# Mutating a nanobody against a bacterial DUF2924 domain

A lone methionine stood out in the binding site, a surface of strands and loops otherwise made largely of small or acidic residues. The target was a bacterial DUF2924 domain-containing protein, possibly just one domain of it, and the binder was a nanobody. All structures and binding outcomes here were computed, and none was measured.

Target sequence: MPKGVRKKRKIPAVGTTFERNFKGTVYTLAVAEEDGTIKYAIGDEMFNSPTAAAQSLVKYKYEVNGWVFWGMKNY

Starting nanobody: QVQLVESGGGLVQAGGSLRLSCAASGFTDSAYYTYWYRQAPGKEREWVAAIKWKTDKIEYADSVKGRFTISRDNAKNTVYLQMNSLKPEDTAVYYCYVLHLSAYWGQGTQVTVSA

Co-folded model of the target and the binder:
């Protein structure tokens, strides 16, 4: 059985932003809140995770890790 | 350059009313979302209300439902928070948080509710 080291992820505070240049366009991921739950926004679209937000841009062409995609090293 | 100007705070007695404004400038179009948050001394910042500009979907924290009303004026790119039946527990600095292509915080406006 492989031994896993589980790191606890920090949830970014509302108002935190991350940027990614993707195919020549700079996208901003903004941390927001909806129904008491932390959400991740690109423009007017809300996502449940940084990965879901990144996946919306790659449109199922690749599997993507949103924390890597958005440069979220410390979360 | 985007700027947010909050106004309407002040000192009011319990049971009174205040109307807060969050005026945004520097957009060529409307915001996407506007939120109100508040922070009382020694407490974490807490969500109060939200509006989605495209649909006018509105949400409130349970602690303010029935007392606070969020609205907006597209022509002025401004969001309002009408606060009625104010309680001392509503004392806080109130912040607007605006989502557009990026995210913006206002500087805050103090609301003080005396018994």
């Amino acid at each position: 059985m492989p031994k896993g080291v589980r790191k606890k992820r920090k949830i970014p505070a509302v108002g935190t932003t991350f940027e990614r240049n993707f195919k020549g366009t700079v996208y901003t991921l903004a941390v927001a809140e909806e129904d008491g739950t932390i959400k991740y926004a690109i423009g007017d679209e809300m996502f449940n995770s940084p990965t879901a937000a990144a996946q919306s841009l790659v449109k199922y062409k690749y599997e993507v890790n949103g924390w890597v995609f958005w440069g979220m090293k410390n979360y | 350059q985007v700027q947010l100007v909050e106004s309407g705070g002040g000192l009011v007695q319990a049971g009174g009313s205040l109307r807060l404004s969050c005026a945004a400038s520097g957009f060529t179009d409307s915001a996407y979302y506007t939120y109100w948050y508040r922070q009382a001394p020694g407490k974490e910042r807490e969500w109060v209300a939200a509006i989605k500009w495209k649909t006018d979907k509105i949400e409130y924290a349970d602690s303010v439902k029935g007392r606070f009303t969020i609205s907006r004026d597209n022509a002025k790119n401004t969001v309002y928070l009408q606060m009625n039946s104010l309680k001392p527990e509503d004392t806080a600095v109130y912040y607007c948080y605006v989502l557009h292509l990026s995210a913006y915080w206002g500087q805050g406006t103090q609301v003080t509710v005396s018994a």

Residues are numbered sequentially along each chain, not by an antibody scheme. Each step mutated the reference, meaning the best design so far, which was initially the starting nanobody.

## 1. Y97N

Relative to the reference, Y97N weakened the predicted association. In the binder's CDR3, Y97 had rested against target V14, G15 and A32 and hydrogen-bonded to the backbone of G15 and V31. The variant had no reliable pose, perhaps because asparagine could neither cover that patch nor reach those backbone groups.

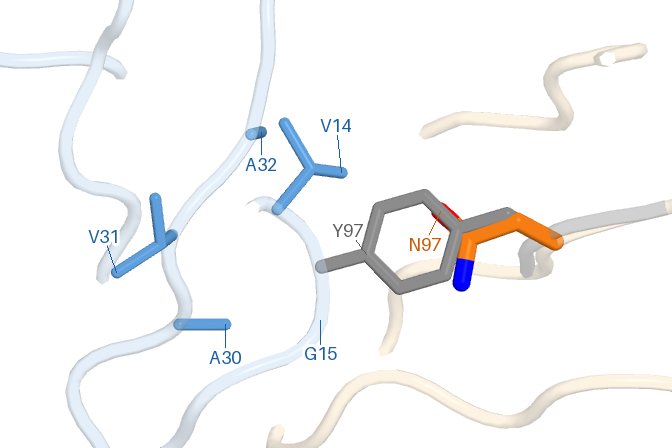
Y97N overlaid on the earlier pose near target V14, G15 and V31, with the old side chain gray, the new one orange and target residues blue. These views use one predicted model apiece and draw its polar contacts as dashes; some don't hold up in repeat predictions, and the text doesn't count them.

## 2. L101P

The L101P variant lost predicted affinity. L101, in CDR3, had only grazed target T28, and with proline the binder could not be placed confidently. So slight a contact did not explain the loss, which may have involved the loop's shape.

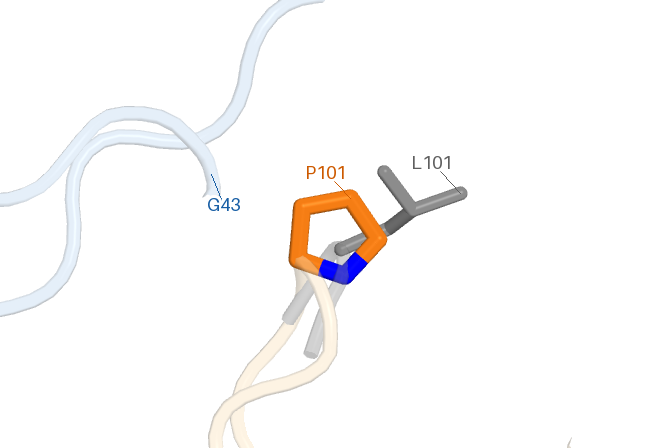
L101P near target G43.

## 3. L99Y

L99Y was predicted to leave the binder less able to bind. L99, also in CDR3, had lightly touched target A30, A32, A41 and M46, whereas the variant found no dependable pose. An aromatic ring was probably too bulky there.

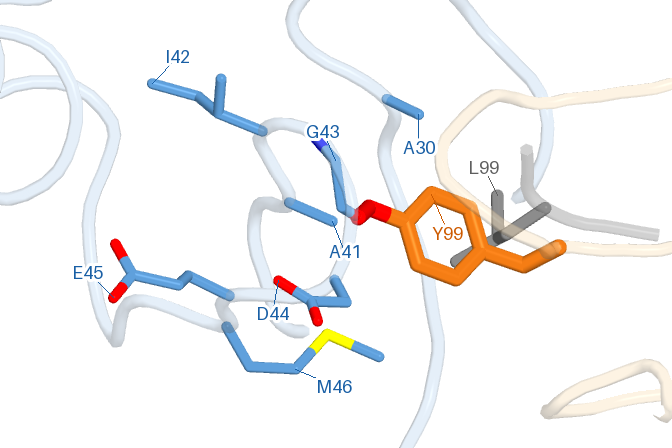
L99Y near target A30, A41 and M46.

## 4. L101R

With L101R, the binder appeared to bind less tightly in the model. Leucine's faint contact with target T28 again gave way to an uncertain pose. Both replacements may have disturbed how CDR3 sat, though the contacts did not show how.

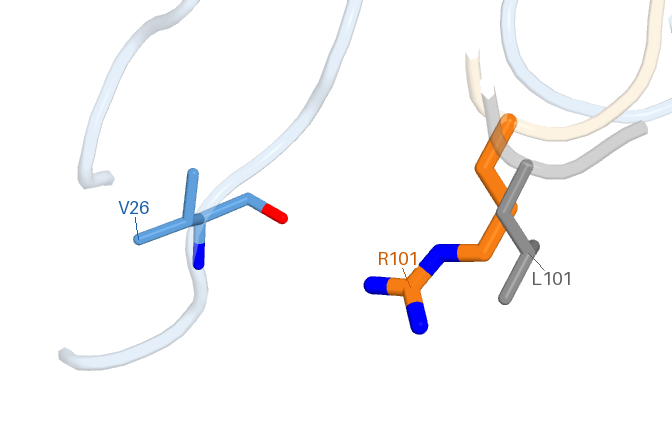
L101R overlaid on the earlier pose near target V26.

## 5. Y33R

Swapped into the reference, Y33R greatly boosted predicted binding. In CDR1, Y33 had lain against target D44 and M46 and hydrogen-bonded to the D44 backbone. Arginine kept that bond and the M46 contact while adding a salt bridge to D44. Elsewhere, binder Y97 gained packing on target V31, and binder E59 no longer sat near the like charge of target D35. A long, positive side chain plausibly suited this acidic edge. Y33R was carried forward.

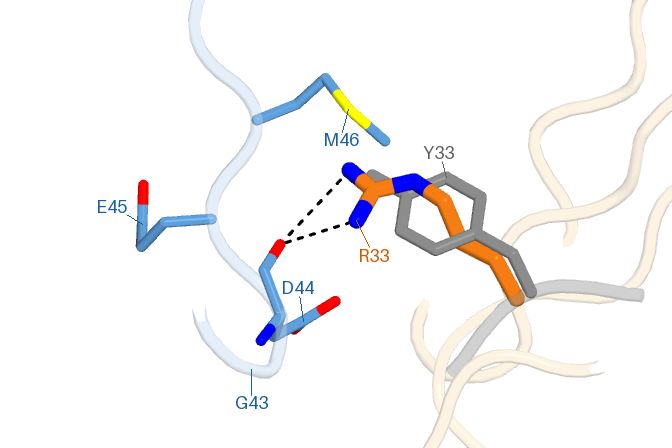
Y33R near target D44 and M46.

## 6. Y35K/Y97G

Relative to the reference, Y35K/Y97G sharply weakened the modelled association. Y35, in CDR1, had packed against target A32 and E34 and hydrogen-bonded to E34, while Y97 had covered the patch around target G15. With both rings gone, no credible pose remained, and the loss could not be assigned to either mutation alone.

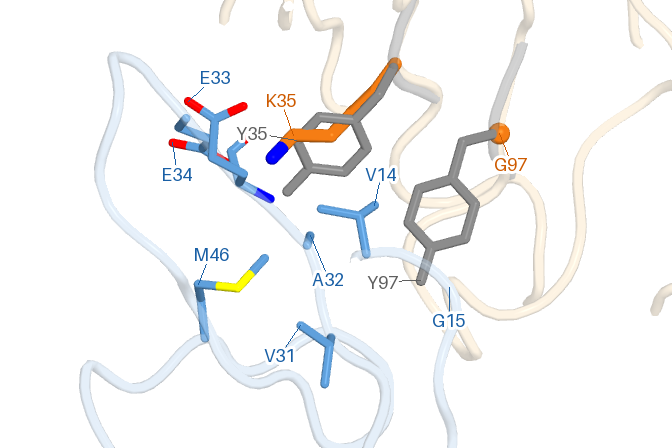
Y35K/Y97G overlaid on the earlier pose near target G15, A32 and E34.

## 7. Y35F

The Y35F variant gained predicted affinity. Phenylalanine stayed against target A32 but gave up tyrosine's contacts with E34, including the hydrogen bond, and binder R33 lost its salt bridge to target D44. These losses did not explain the gain, although shedding a hydroxyl may have made the ring cheaper to bury. Y35F joined the reference.

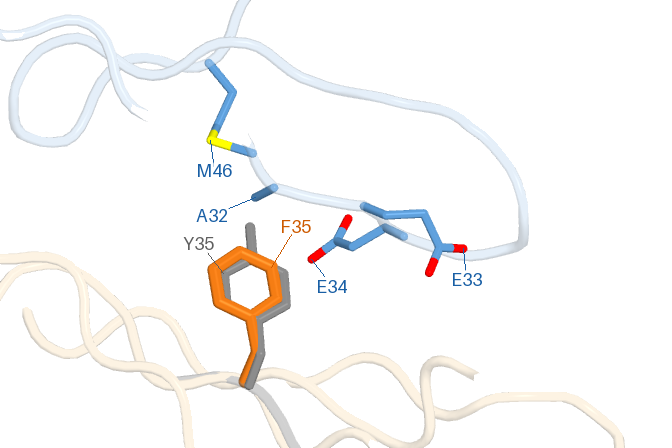
Y35F near target A32 and E34.

## 8. Y32F/L99Y

Y32F/L99Y was expected to leave the binder far less able to bind. Y32, in CDR1, had leaned on target G43 and D44, and L99 had brushed A30 and A41. The variant's pose was unresolved. L99Y had already fared poorly alone, making it a suspect, but the effect of Y32F remained unknown.

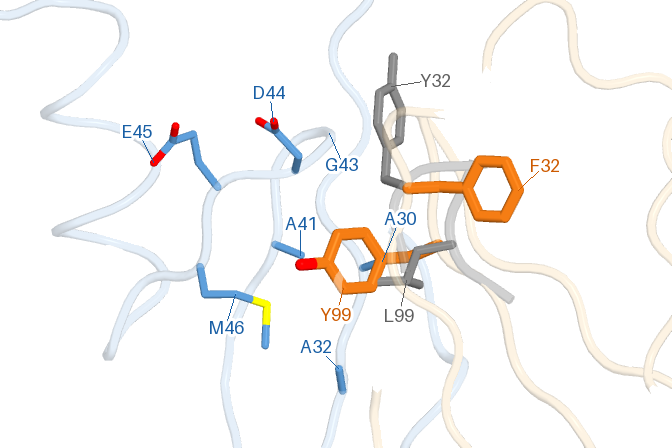
Y32F/L99Y near target A30, A41, G43 and D44.

## 9. S102R

With S102R, the binder appeared to bind much less tightly in the model. S102, in CDR3, had only skimmed target T17 and T28. Arginine formed a salt bridge with target E19, while binder Y32 lost its contact with target G43. The contacts hardly explained so large a drop, but they showed that a new charge pair need not improve a design.

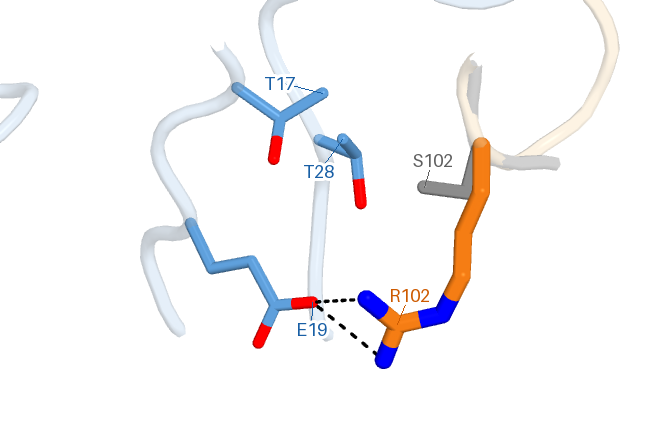
S102R near target T17, E19 and T28.

## 10. D56G/L99V

Swapped into the reference, D56G/L99V left predicted binding about the same. Position 56, in CDR2, made no lasting target contact before or after. Valine settled against target A30, which leucine had only brushed. Binder R33 and K52 gained packing on target D44, as did F35 on M46, while binder Y32 left target G43 and D44. These changes may have offset each other, and neither mutation was kept.

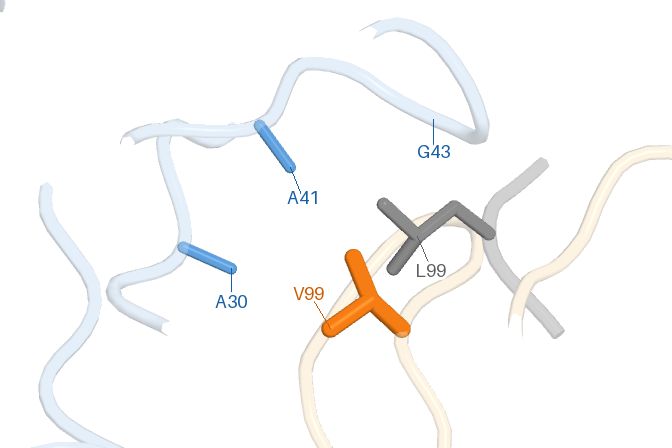
L99V near target A30, A41 and G43.

## 11. Y97I

Relative to the reference, Y97I greatly weakened the computed association. Tyrosine had spanned target V14, G15, V31 and A32, and isoleucine yielded no trustworthy pose. Hydrophobicity alone seemed insufficient without the flat ring and a hydroxyl to bond with the target backbone.

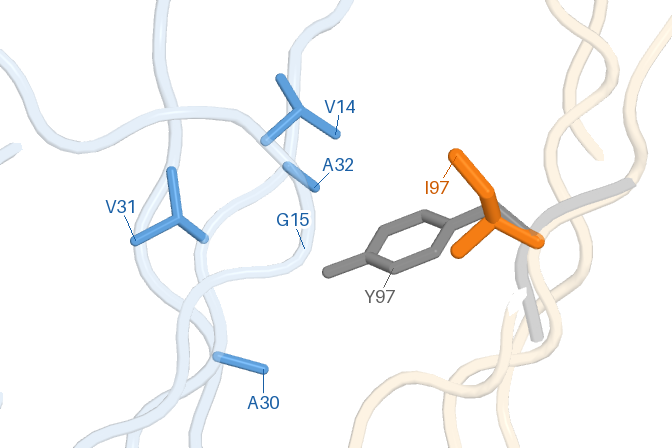
Y97I overlaid on the earlier pose near target V14, G15 and V31.

## 12. Y97W

The Y97W variant lost much of its predicted affinity. Tyrosine's packing and its bonds to the backbone of target G15 and V31 gave way to an uncertain pose. Tryptophan is aromatic too, but its larger ring and differently placed donor probably did not fit.

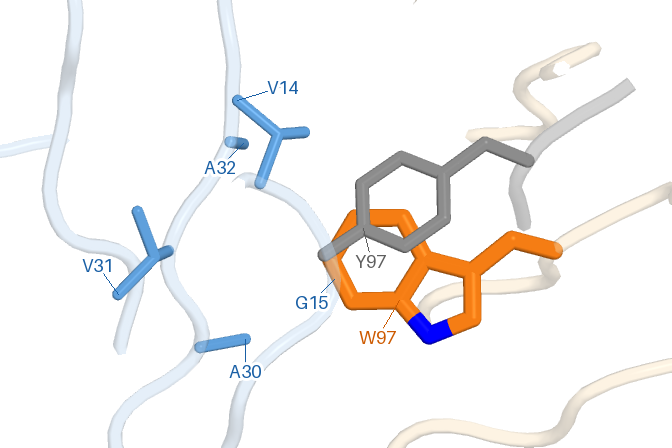
Y97W near target G15, V31 and A32.

## 13. L99I

L99I was predicted to leave the binder about as able to bind as before. Isoleucine rested on target A30, where leucine had touched A30 and A41 only lightly. The position seemed to accept modest aliphatic side chains, but the reference kept leucine.

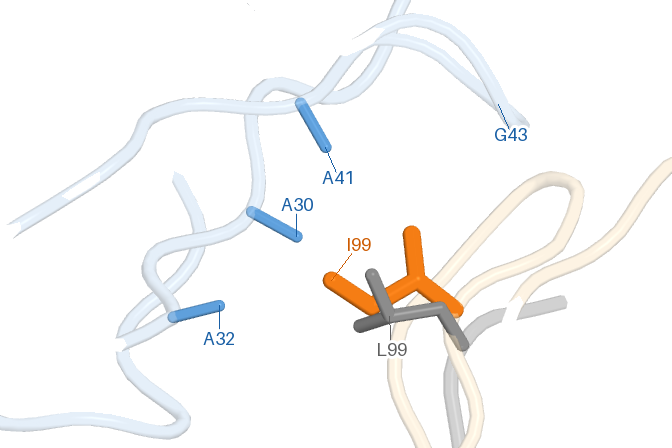
L99I near target A30 and A41.

## 14. Y97E

With Y97E, the binder appeared to bind far less tightly in the model. No convincing pose replaced tyrosine's hold on target V14, G15, V31 and A32. Glutamate brought charge to a nonpolar patch and, like the other replacements, presumably could not reproduce tyrosine's shape and hydrogen bonding together.

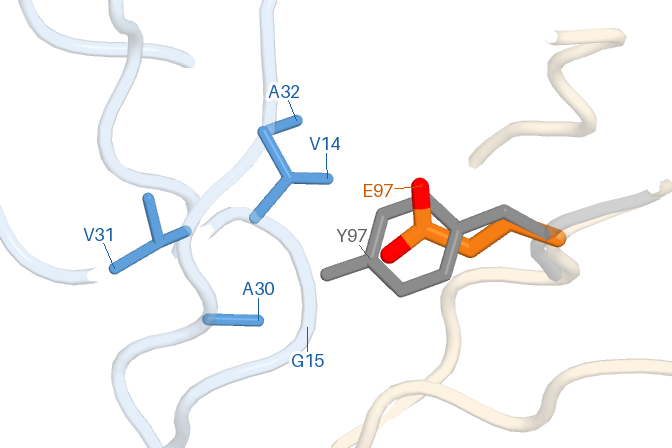
Y97E overlaid on the earlier pose near target V14, G15 and V31.

## 15. L99V/H100G

Swapped into the reference, L99V/H100G boosted predicted binding. Valine packed against target A30 and A41, which leucine had merely grazed. H100, in CDR3, had made no persistent contact, whereas glycine formed a backbone-to-backbone hydrogen bond with target G43. Binder R33 gained packing on target D44 and F35 on M46, and binder K52 formed a salt bridge with target E45. Binder Y32 withdrew from target G43 and D44.

Glycine's flexibility may have let the loop approach more closely. L99V had brought no gain alongside D56G, but H100G was never tested alone, so the credit stayed with the pair. Both were carried forward.

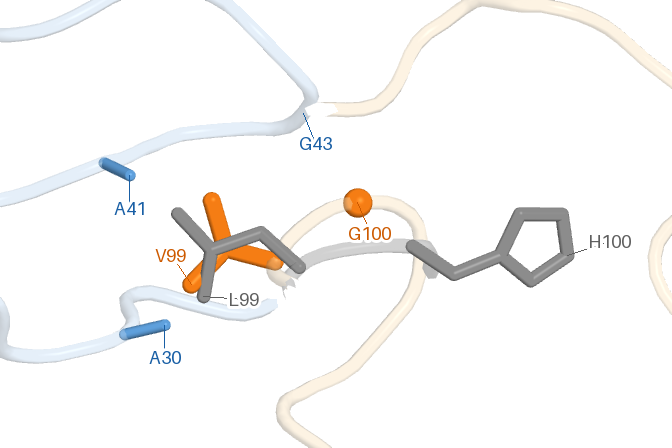
L99V/H100G near target A30, A41 and G43.

## 16. K52S

Relative to the reference, K52S weakened the predicted association. In CDR2, K52 had lain against target D44 and paired with E45, while serine offered only a hydrogen bond to D44. Binder R33 lost packing on target D44, Y97 lost its bond to target G15, and V99 traded target A41 for G43. Lysine's reach and charge probably helped seat the binder, and it was retained.

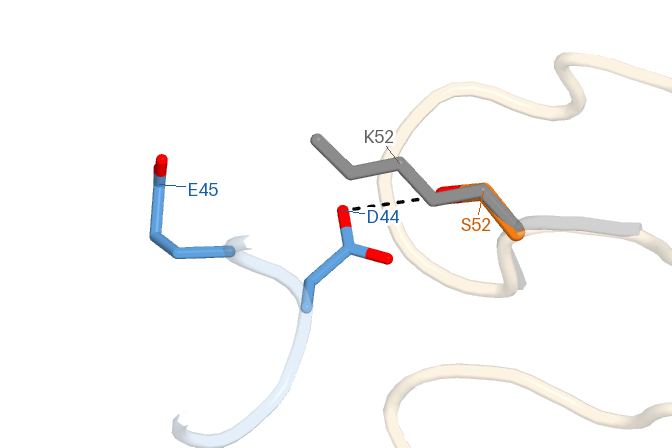
K52S near target D44 and E45.

## 17. F35L

The F35L variant lost predicted affinity. Phenylalanine had packed against target A32, E34 and M46, and leucine kept E34 and M46 but missed A32. A full ring seemed necessary to span that surface, so F35 stayed.

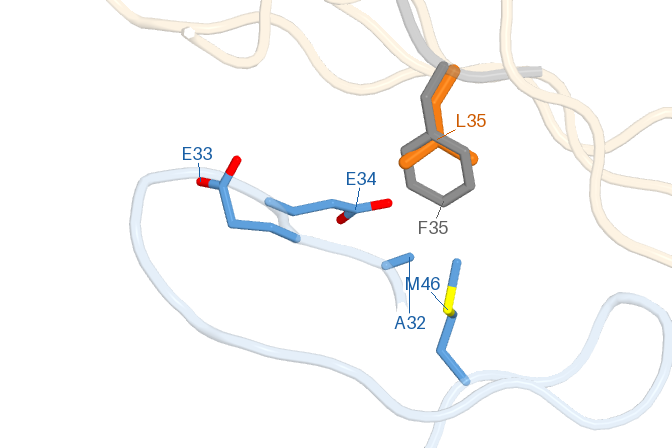
F35L near target A32, E34 and M46.

## What the target wants from a binder

The best design came from step 15 and carried Y33R/Y35F/L99V/H100G. It had a confidently modelled interface and was predicted to bind far better than the starting nanobody.

Final nanobody: QVQLVESGGGLVQAGGSLRLSCAASGFTDSAYRTFWYRQAPGKEREWVAAIKWKTDKIEYADSVKGRFTISRDNAKNTVYLQMNSLKPEDTAVYYCYVVGLSAYWGQGTQVTVSA

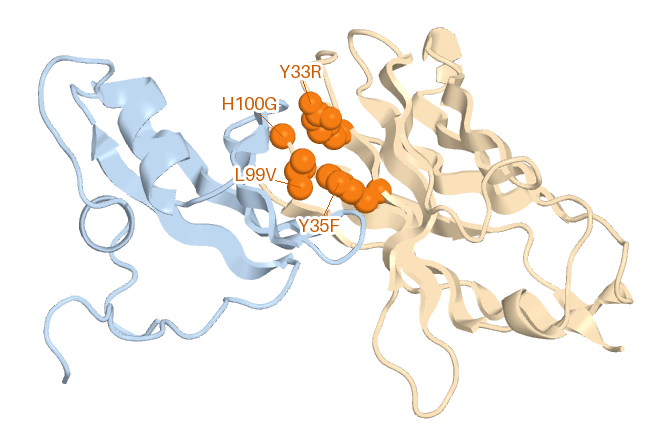
The final complex, with the target pale blue, the binder pale orange and side chains that differ from the start as orange spheres.

The predictions favored tyrosine at binder position 97, covering target V14, G15, V31 and A32 and bonding to the backbone there. They favored phenylalanine at 35, across target A32, E34 and M46, and long, positive side chains at 33 and 52, facing target D44 and E45. In CDR3, they preferred valine at 99, against target A30 and A41, together with glycine at 100, beside target G43. Leucine was best kept at 101, where its backbone finally bonded to target T28. Binder framework residues Y37, W47 and W105 also contacted target V14, G15 and E33 to D35, but were never varied.

The predictions argued against replacing binder Y97, placing a bulky ring at 99, shrinking F35 or K52, or introducing proline or arginine at 101. Positive charge was favored only in particular places: arginine at 102 was strongly disfavored despite its salt bridge.